Scientist: What stands out on this target is an arginine, a long, positively charged side chain on a helix, with hydrophobic residues close by. The target is Terminase from Faecalibacterium prausnitzii, possibly only one domain of it, and the binder is a 79-residue minibinder. Here are the two sequences.

Target: MAKRMKTVPTCEKYRQELQEIEDAAKAANCDTNFLYRTTLDRYVTQLDLLTNAQDDMNKNGLTVRKITPRGAEVEVANPAIQIYNQTASAANSTVSTLLRIVQTFKFMAAKADEADEDDEL

Starting binder: SEKEEIVEAFKEAKRKGDPKALKELLVEVFDYLEQSPNEPDEEIDKIIDRLLDLLMEYLKSNDEEIFEELVRFVEEILQ

How does the starting binder meet that arginine?

Colleague: It is the target's R100, and two acids on the binder's helix 3, D49 and D53, form salt bridges with it. L52, between them, covers R100, I101 and T104. Further along helix 3, M56 and L59 reach the target's F107. At the other end, D41 and D45 pair with the target's R42, while E42 bonds to S89. Helix 2 lies over F34, L35, F105 and M108 through F30, E34 and K23. All of this is modelled: each effect is a model's scoring of a predicted interface, and no experiment backs it up.

Scientist: The first variant is D31E+E34Q, both on helix 2 near the target's F34. What happens?

Colleague: The modelled interaction gets stronger, so this variant becomes the baseline. D31 only grazes F34, whereas E31 rests against it. Q34 keeps the F34 contact that E34 has, and neighbouring F30 now reaches F34 too. One likely reason is that glutamate's longer side chain covers more of the ring, though the two mutations aren't separated.

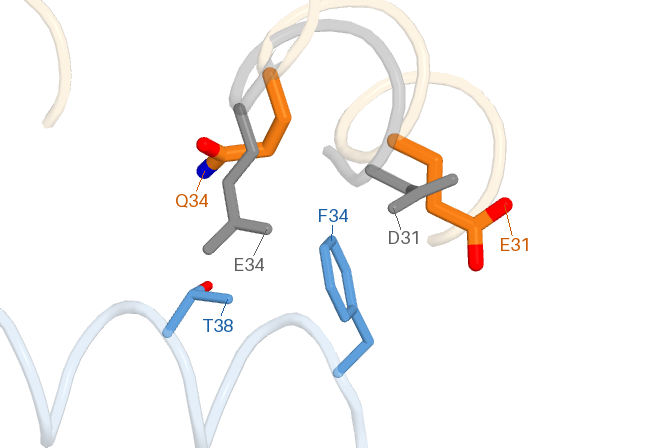
D31E and E34Q near the target's F34 and T38, with the old side chains in gray, the new ones in orange and the target in blue. These views use one predicted model apiece and draw its polar contacts as dashes; the text goes by what most predictions agree on, which may be fewer bonds.

Scientist: Next is Q34E+L55R. The first restores the original glutamate, and the second puts a positive charge on helix 3 where L55 touches the target's M108.

Colleague: It underperforms the baseline by a wide margin in silico, and the baseline stays. The model finds no placement it trusts, so there are no new contacts to read. Since the starting design carries E34 and still docks, L55R is the likelier culprit: a charged arginine is a poor match for M108. That remains an inference, because the pair is tested together.

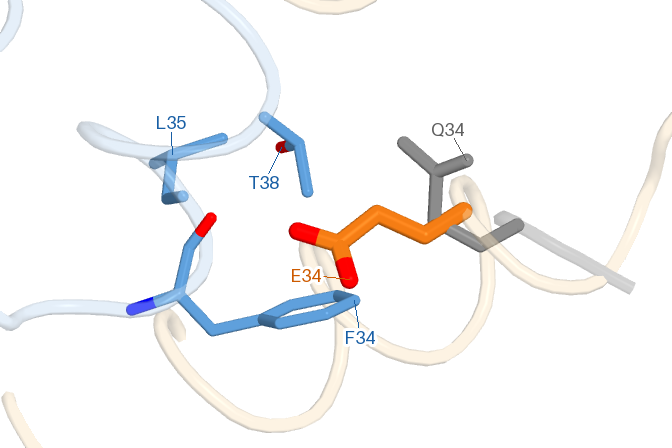
Q34E, laid onto the earlier design's pose, near the target's F34, L35 and T38.

Scientist: What about E42R+D53E? One reverses a charge near the target's S89 and A90, and the other lengthens an acid that holds R100.

Colleague: The modelled interaction gets weaker, and the baseline is unchanged. E42 gives up its hydrogen bond to S89 and its contact with A90, and the new arginine finds no lasting partner. E53 loses the salt bridge to R100, and D41 loses its own to the target's R42. A positive charge placed near the target's R42 may be unwelcome, but D53E could contribute as well.

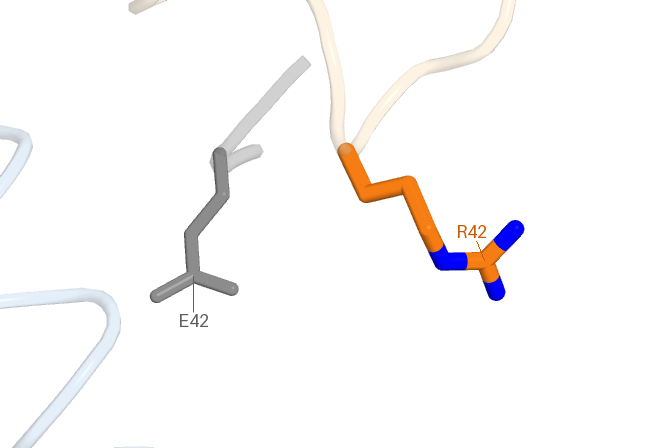
E42R, with the old binder laid onto the new pose and no target residue close enough to be drawn.

Scientist: And E42S+I44W, a small polar residue beside a large aromatic one, at the start of helix 3?

Colleague: This variant underperforms in silico, so it isn't carried forward. S42 holds neither S89 nor A90. W44 merely brushes the target's R42, which I44 touches more fully, and D41 again loses its salt bridge there. Serine is shorter than glutamate and uncharged, which may be why it can't replace E42.

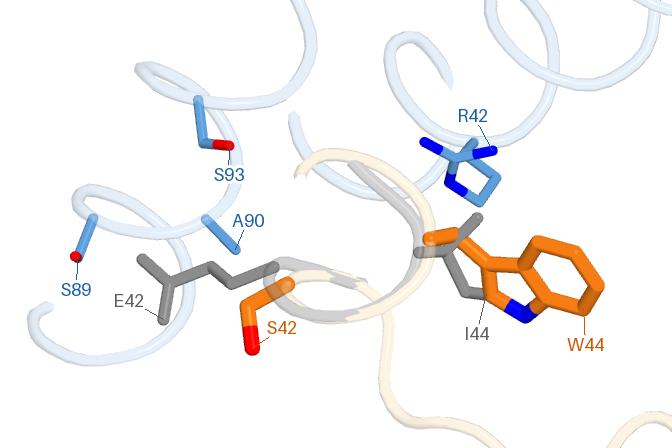
E42S and I44W near the target's R42, S89, A90 and S93.

Scientist: Then F30M+L52I, which swaps hydrophobic residues on both helices.

Colleague: Predicted binding weakens, and the baseline holds. F30 covers F34, L35 and T38, but M30 keeps only L35. L52 spans R100, I101 and T104, and I52 drops T104. Methionine lacks phenylalanine's aromatic ring, which may matter beside F34, but the share due to each mutation is unknown.

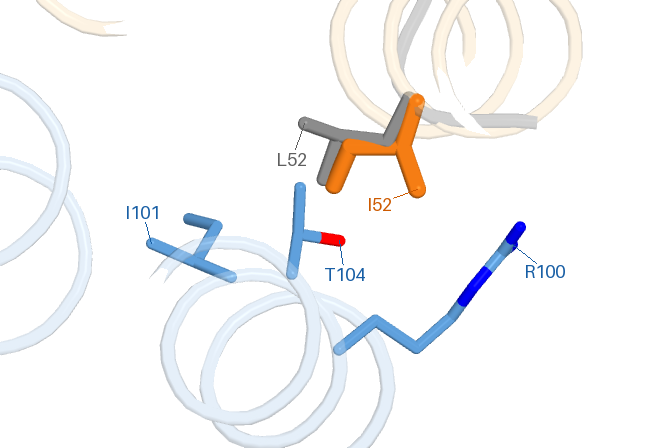
L52I near the target's R100, I101 and T104.

Scientist: V27E+M56W comes next: a charge on helix 2 near the target's N33 and F105, and a bulkier aromatic on helix 3.

Colleague: The variant scores worse than the baseline, which stays in place. E27 gains a hydrogen bond to N33, and W56 still covers T104 and F107, as M56 does. The visible loss is F30's contact with F34. Tryptophan's extra bulk may disturb the fit, but the contacts explain the result only in part.

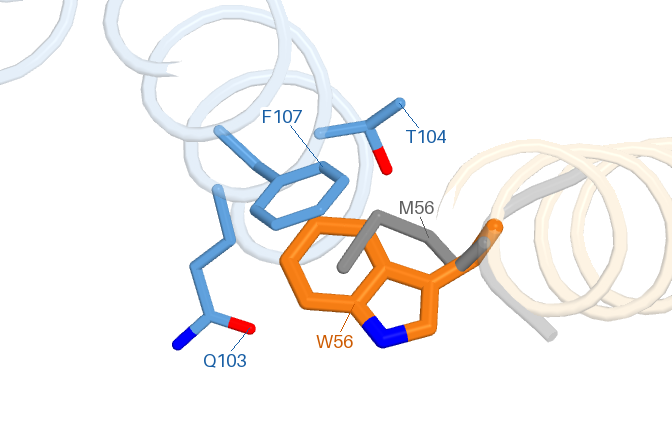
M56W near the target's Q103, T104 and F107.

Scientist: How does K20Y+D49Y do? It replaces a lysine that has no steady contact and one of the acids on R100.

Colleague: The modelled interaction gets weaker, and the baseline remains. D49 has a hydrogen bond to T97 and a salt bridge to R100. Y49 touches both residues but keeps neither bond. Y20 just skims A112, while E42 gains a hydrogen bond to the backbone of A90. The simplest reading is that tyrosine has no negative charge to offer R100.

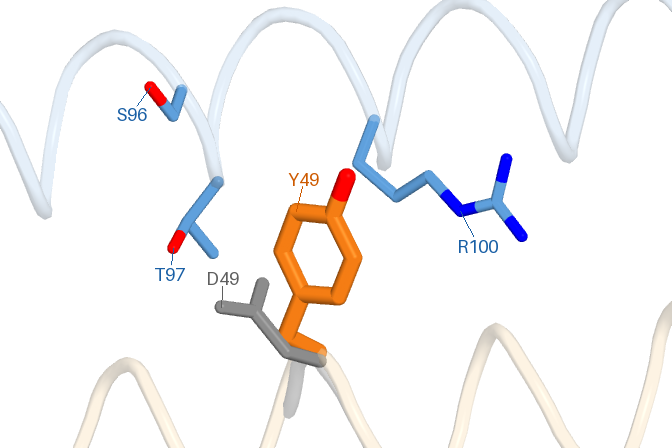
D49Y near the target's S96, T97 and R100.

Scientist: Now D45F+K60E. D45 bonds with the target's R42, S93 and T94, and K60 lies against F107.

Colleague: It roughly ties with the baseline in silico, so nothing is carried forward. F45 gives up those bonds and settles on T39 and R42, while E60 stays on F107. D41 loses Q46, and E42 loses S89 and A90. In return, L26 reaches L35, and D49's backbone bonds to R100. Perhaps these gains offset the losses, with F45's large ring supplying contact in place of charge.

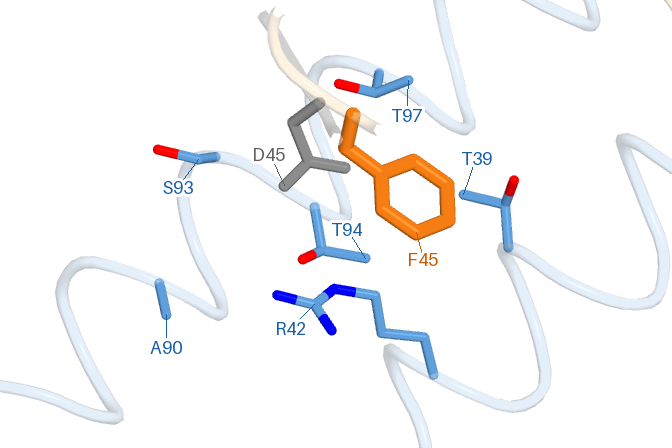
D45F near the target's T39, R42, A90, S93, T94 and T97.

Scientist: D49Q+L59Q puts glutamine at two helix 3 positions, one on R100 and one on F107 and M108.

Colleague: The prediction is level with the baseline, which stays. Q49 loses the salt bridge but hydrogen-bonds to both T97 and R100. Q59 keeps F107 and its backbone bond to K111, and loses M108. V27 gains F34, and D45 gains a bond to T97. Glutamine's ability to hydrogen-bond may make up for the missing charge at position 49.

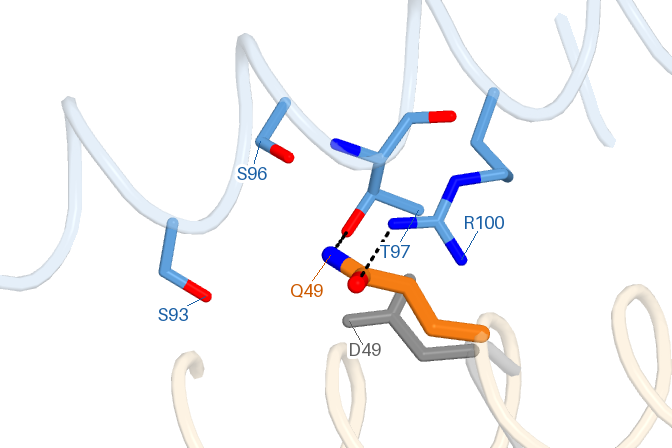
D49Q near the target's S93, S96, T97 and R100.

Scientist: What does L55M+M56N do, next to the target's M108, T104 and F107?

Colleague: Predicted binding becomes far weaker, and the baseline is kept. N56 bonds to T104 but leaves F107, and M55 has only a faint contact with M108. F30 also loses F34. New contacts from K20 to D116, V27 to F105 and E42 to A90's backbone don't rescue it. Asparagine is small and polar, so it probably covers F107 poorly, though L55M may add to the damage.

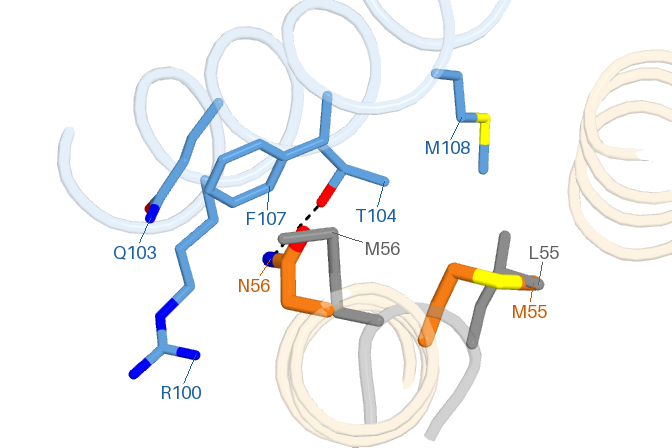
L55M and M56N near the target's R100, Q103, T104, F107 and M108.

Scientist: P19Y+D45N, then: an aromatic at the start of helix 2, and an acid on helix 3 made neutral.

Colleague: This variant outperforms in silico and becomes the new baseline. P19 grazes M108, while Y19 lies against K111 and A112. N45 loses the salt bridge to the target's R42 but hydrogen-bonds to R42, S93 and T94. V27 gains F34, and I44 loses most of its contact with R42. Tyrosine's larger surface is a plausible source of the gain, but D45N isn't tested apart from it.

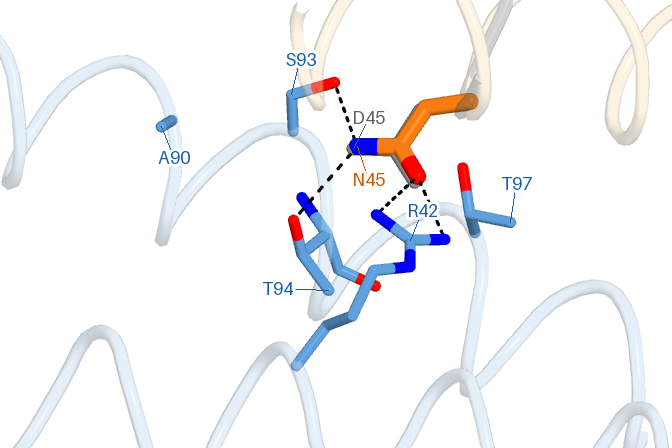
D45N near the target's R42, A90, S93, T94 and T97.

Scientist: On that new baseline, E31A+L52A trims a side chain on each helix.

Colleague: The modelled interaction gets much weaker, and the baseline stands. A52 touches R100 alone, without I101 or T104, and A31 hardly meets F34. V27 loses F34 as well, while I44 regains R42. Alanine is probably too small to fill the space at either position.

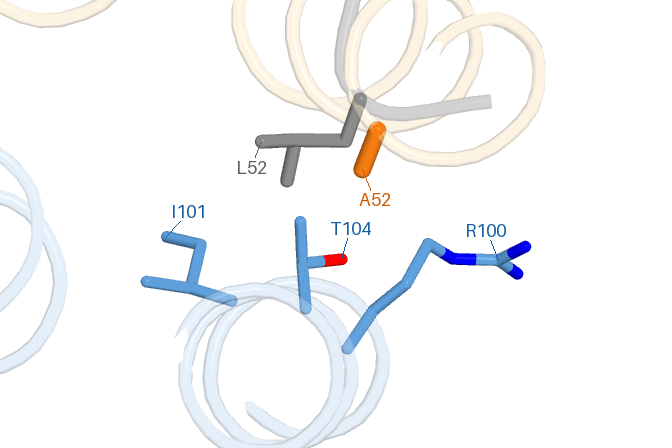
L52A near the target's R100, I101 and T104.

Scientist: M56G+L59W removes one side chain beside F107 and enlarges another.

Colleague: It falls far short of the baseline in silico, and is dropped. G56 makes no steady contact. W59 holds F107 and M108 and adds contact with K111, but the backbone bond to K111 disappears. Glycine has no side chain to cover T104 and F107, which is the likeliest problem, although L59W isn't cleared.

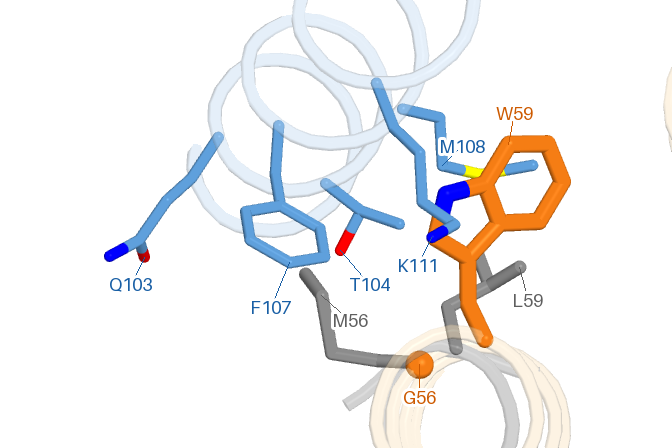
M56G and L59W near the target's Q103, T104, F107, M108 and K111.

Scientist: And E31V+L52Y?

Colleague: Predicted binding is far weaker, and the baseline doesn't move. The model can't settle on a reliable placement, so no contacts can be compared. Tyrosine is bulkier than leucine and carries a polar group, so it may not fit where L52 sits, but E31V could also be involved.

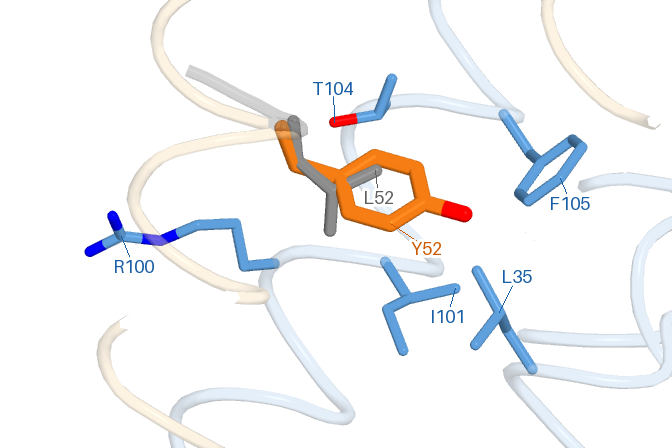
L52Y near the target's L35, R100, I101, T104 and F105.

Scientist: K23R+I44L is a pair of closer swaps, on helix 2 and helix 3.

Colleague: There is no real change in the modelled interaction, so the baseline is retained. R23 keeps K23's contacts with F105 and M108 and adds a hydrogen bond to the backbone of N29. L44 sits more firmly on the target's R42 than I44 does. The positive charge at 23 is preserved, which may be why so little shifts.

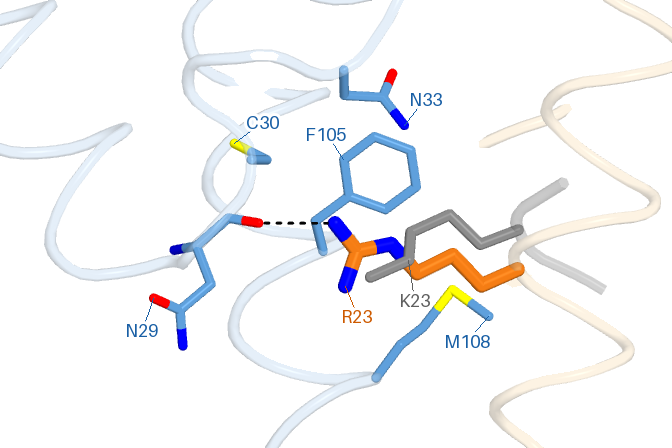
K23R near the target's N29, C30, N33, F105 and M108.

Scientist: E42K+I44P returns to the start of helix 3, with a lysine and a proline.

Colleague: The variant underperforms in silico, and the baseline is unchanged. K42 loses S89 and A90. P44 does touch the target's R42, but D41 loses both its salt bridge to R42 and its bond to Q46. Lysine reverses the charge of E42, which may work against D41's pairing nearby, and I44P may share the blame.

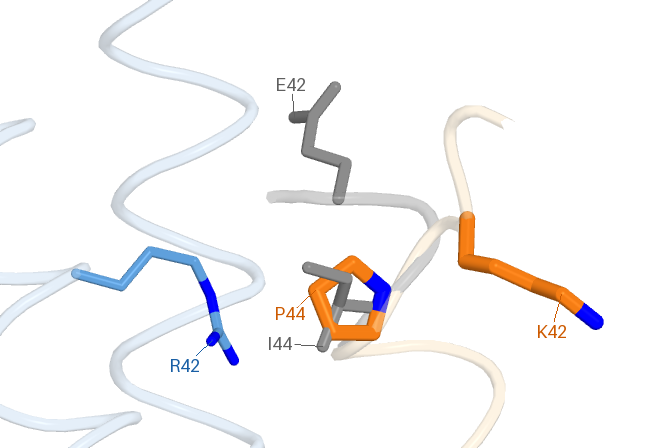
E42K and I44P near the target's R42, with the old binder laid onto the new pose.

Scientist: What of K23M+I48T, which makes position 23 uncharged and position 48 more polar?

Colleague: The modelled interaction gets stronger, and this variant becomes the baseline. M23 keeps F105 and M108 and adds T104. T48 keeps T97 but gives up L35 and I101. V27 picks up L35, and Q34 gains T38 and a hydrogen bond to the target's R42, while N45 loses R42 and L55 loses M108. Uncharged methionine plausibly suits F105 and M108 better than lysine, but the pair shares the credit.

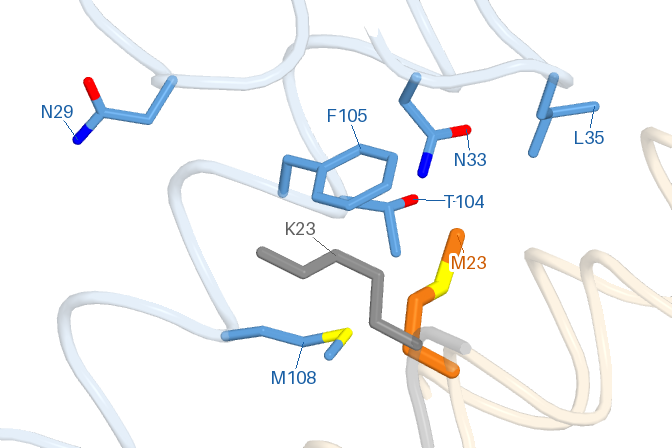
K23M near the target's N29, N33, L35, T104, F105 and M108.

Scientist: So which design is the overall best?

Colleague: That last one. It combines P19Y, K23M, D31E, E34Q, D45N and I48T, and its predicted binding is far stronger than the starting design's.

Final binder: SEKEEIVEAFKEAKRKGDYKALMELLVEVFEYLQQSPNEPDEEINKITDRLLDLLMEYLKSNDEEIFEELVRFVEEILQ

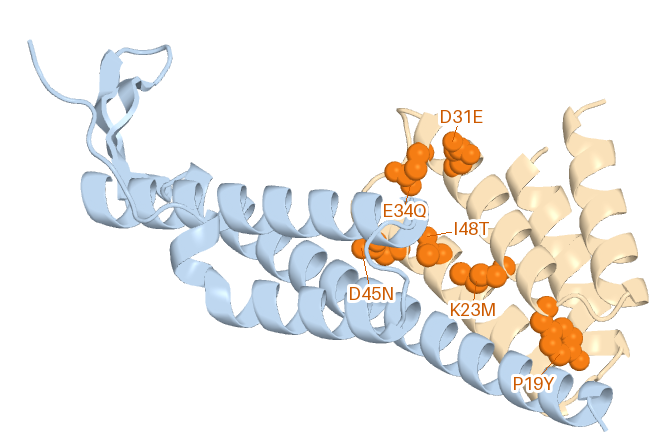
The whole final complex, with the target in pale blue, the binder in pale orange and the side chains that differ from the start as orange spheres.

Scientist: What does this target want from a binder?

Colleague: The predictions favor a hydrophobic strip on helix 3, flanked by polar and acidic contacts. L52 and M56 are the firmest: every replacement tried there sits in a weaker variant, so keep leucine over R100, I101 and T104, and methionine over T104 and F107. Avoid small or polar residues at both. L59 supports F107 and M108, though glutamine there comes out level in its pair.

For charge, keep E42 at S89 and A90, since arginine, serine and lysine all appear in weaker variants. D49 suits R100; glutamine seems tolerable, tyrosine less so. D53 also pairs with R100, but its one test is shared with E42R. Position 45 is freer: asparagine is in a stronger variant and phenylalanine in a level one.

On helix 2, F30, E31 and Q34 cover F34, M23 suits F105 and M108, and Y19 reaches K111. Since every variant pairs two mutations, these remain leanings, not proofs.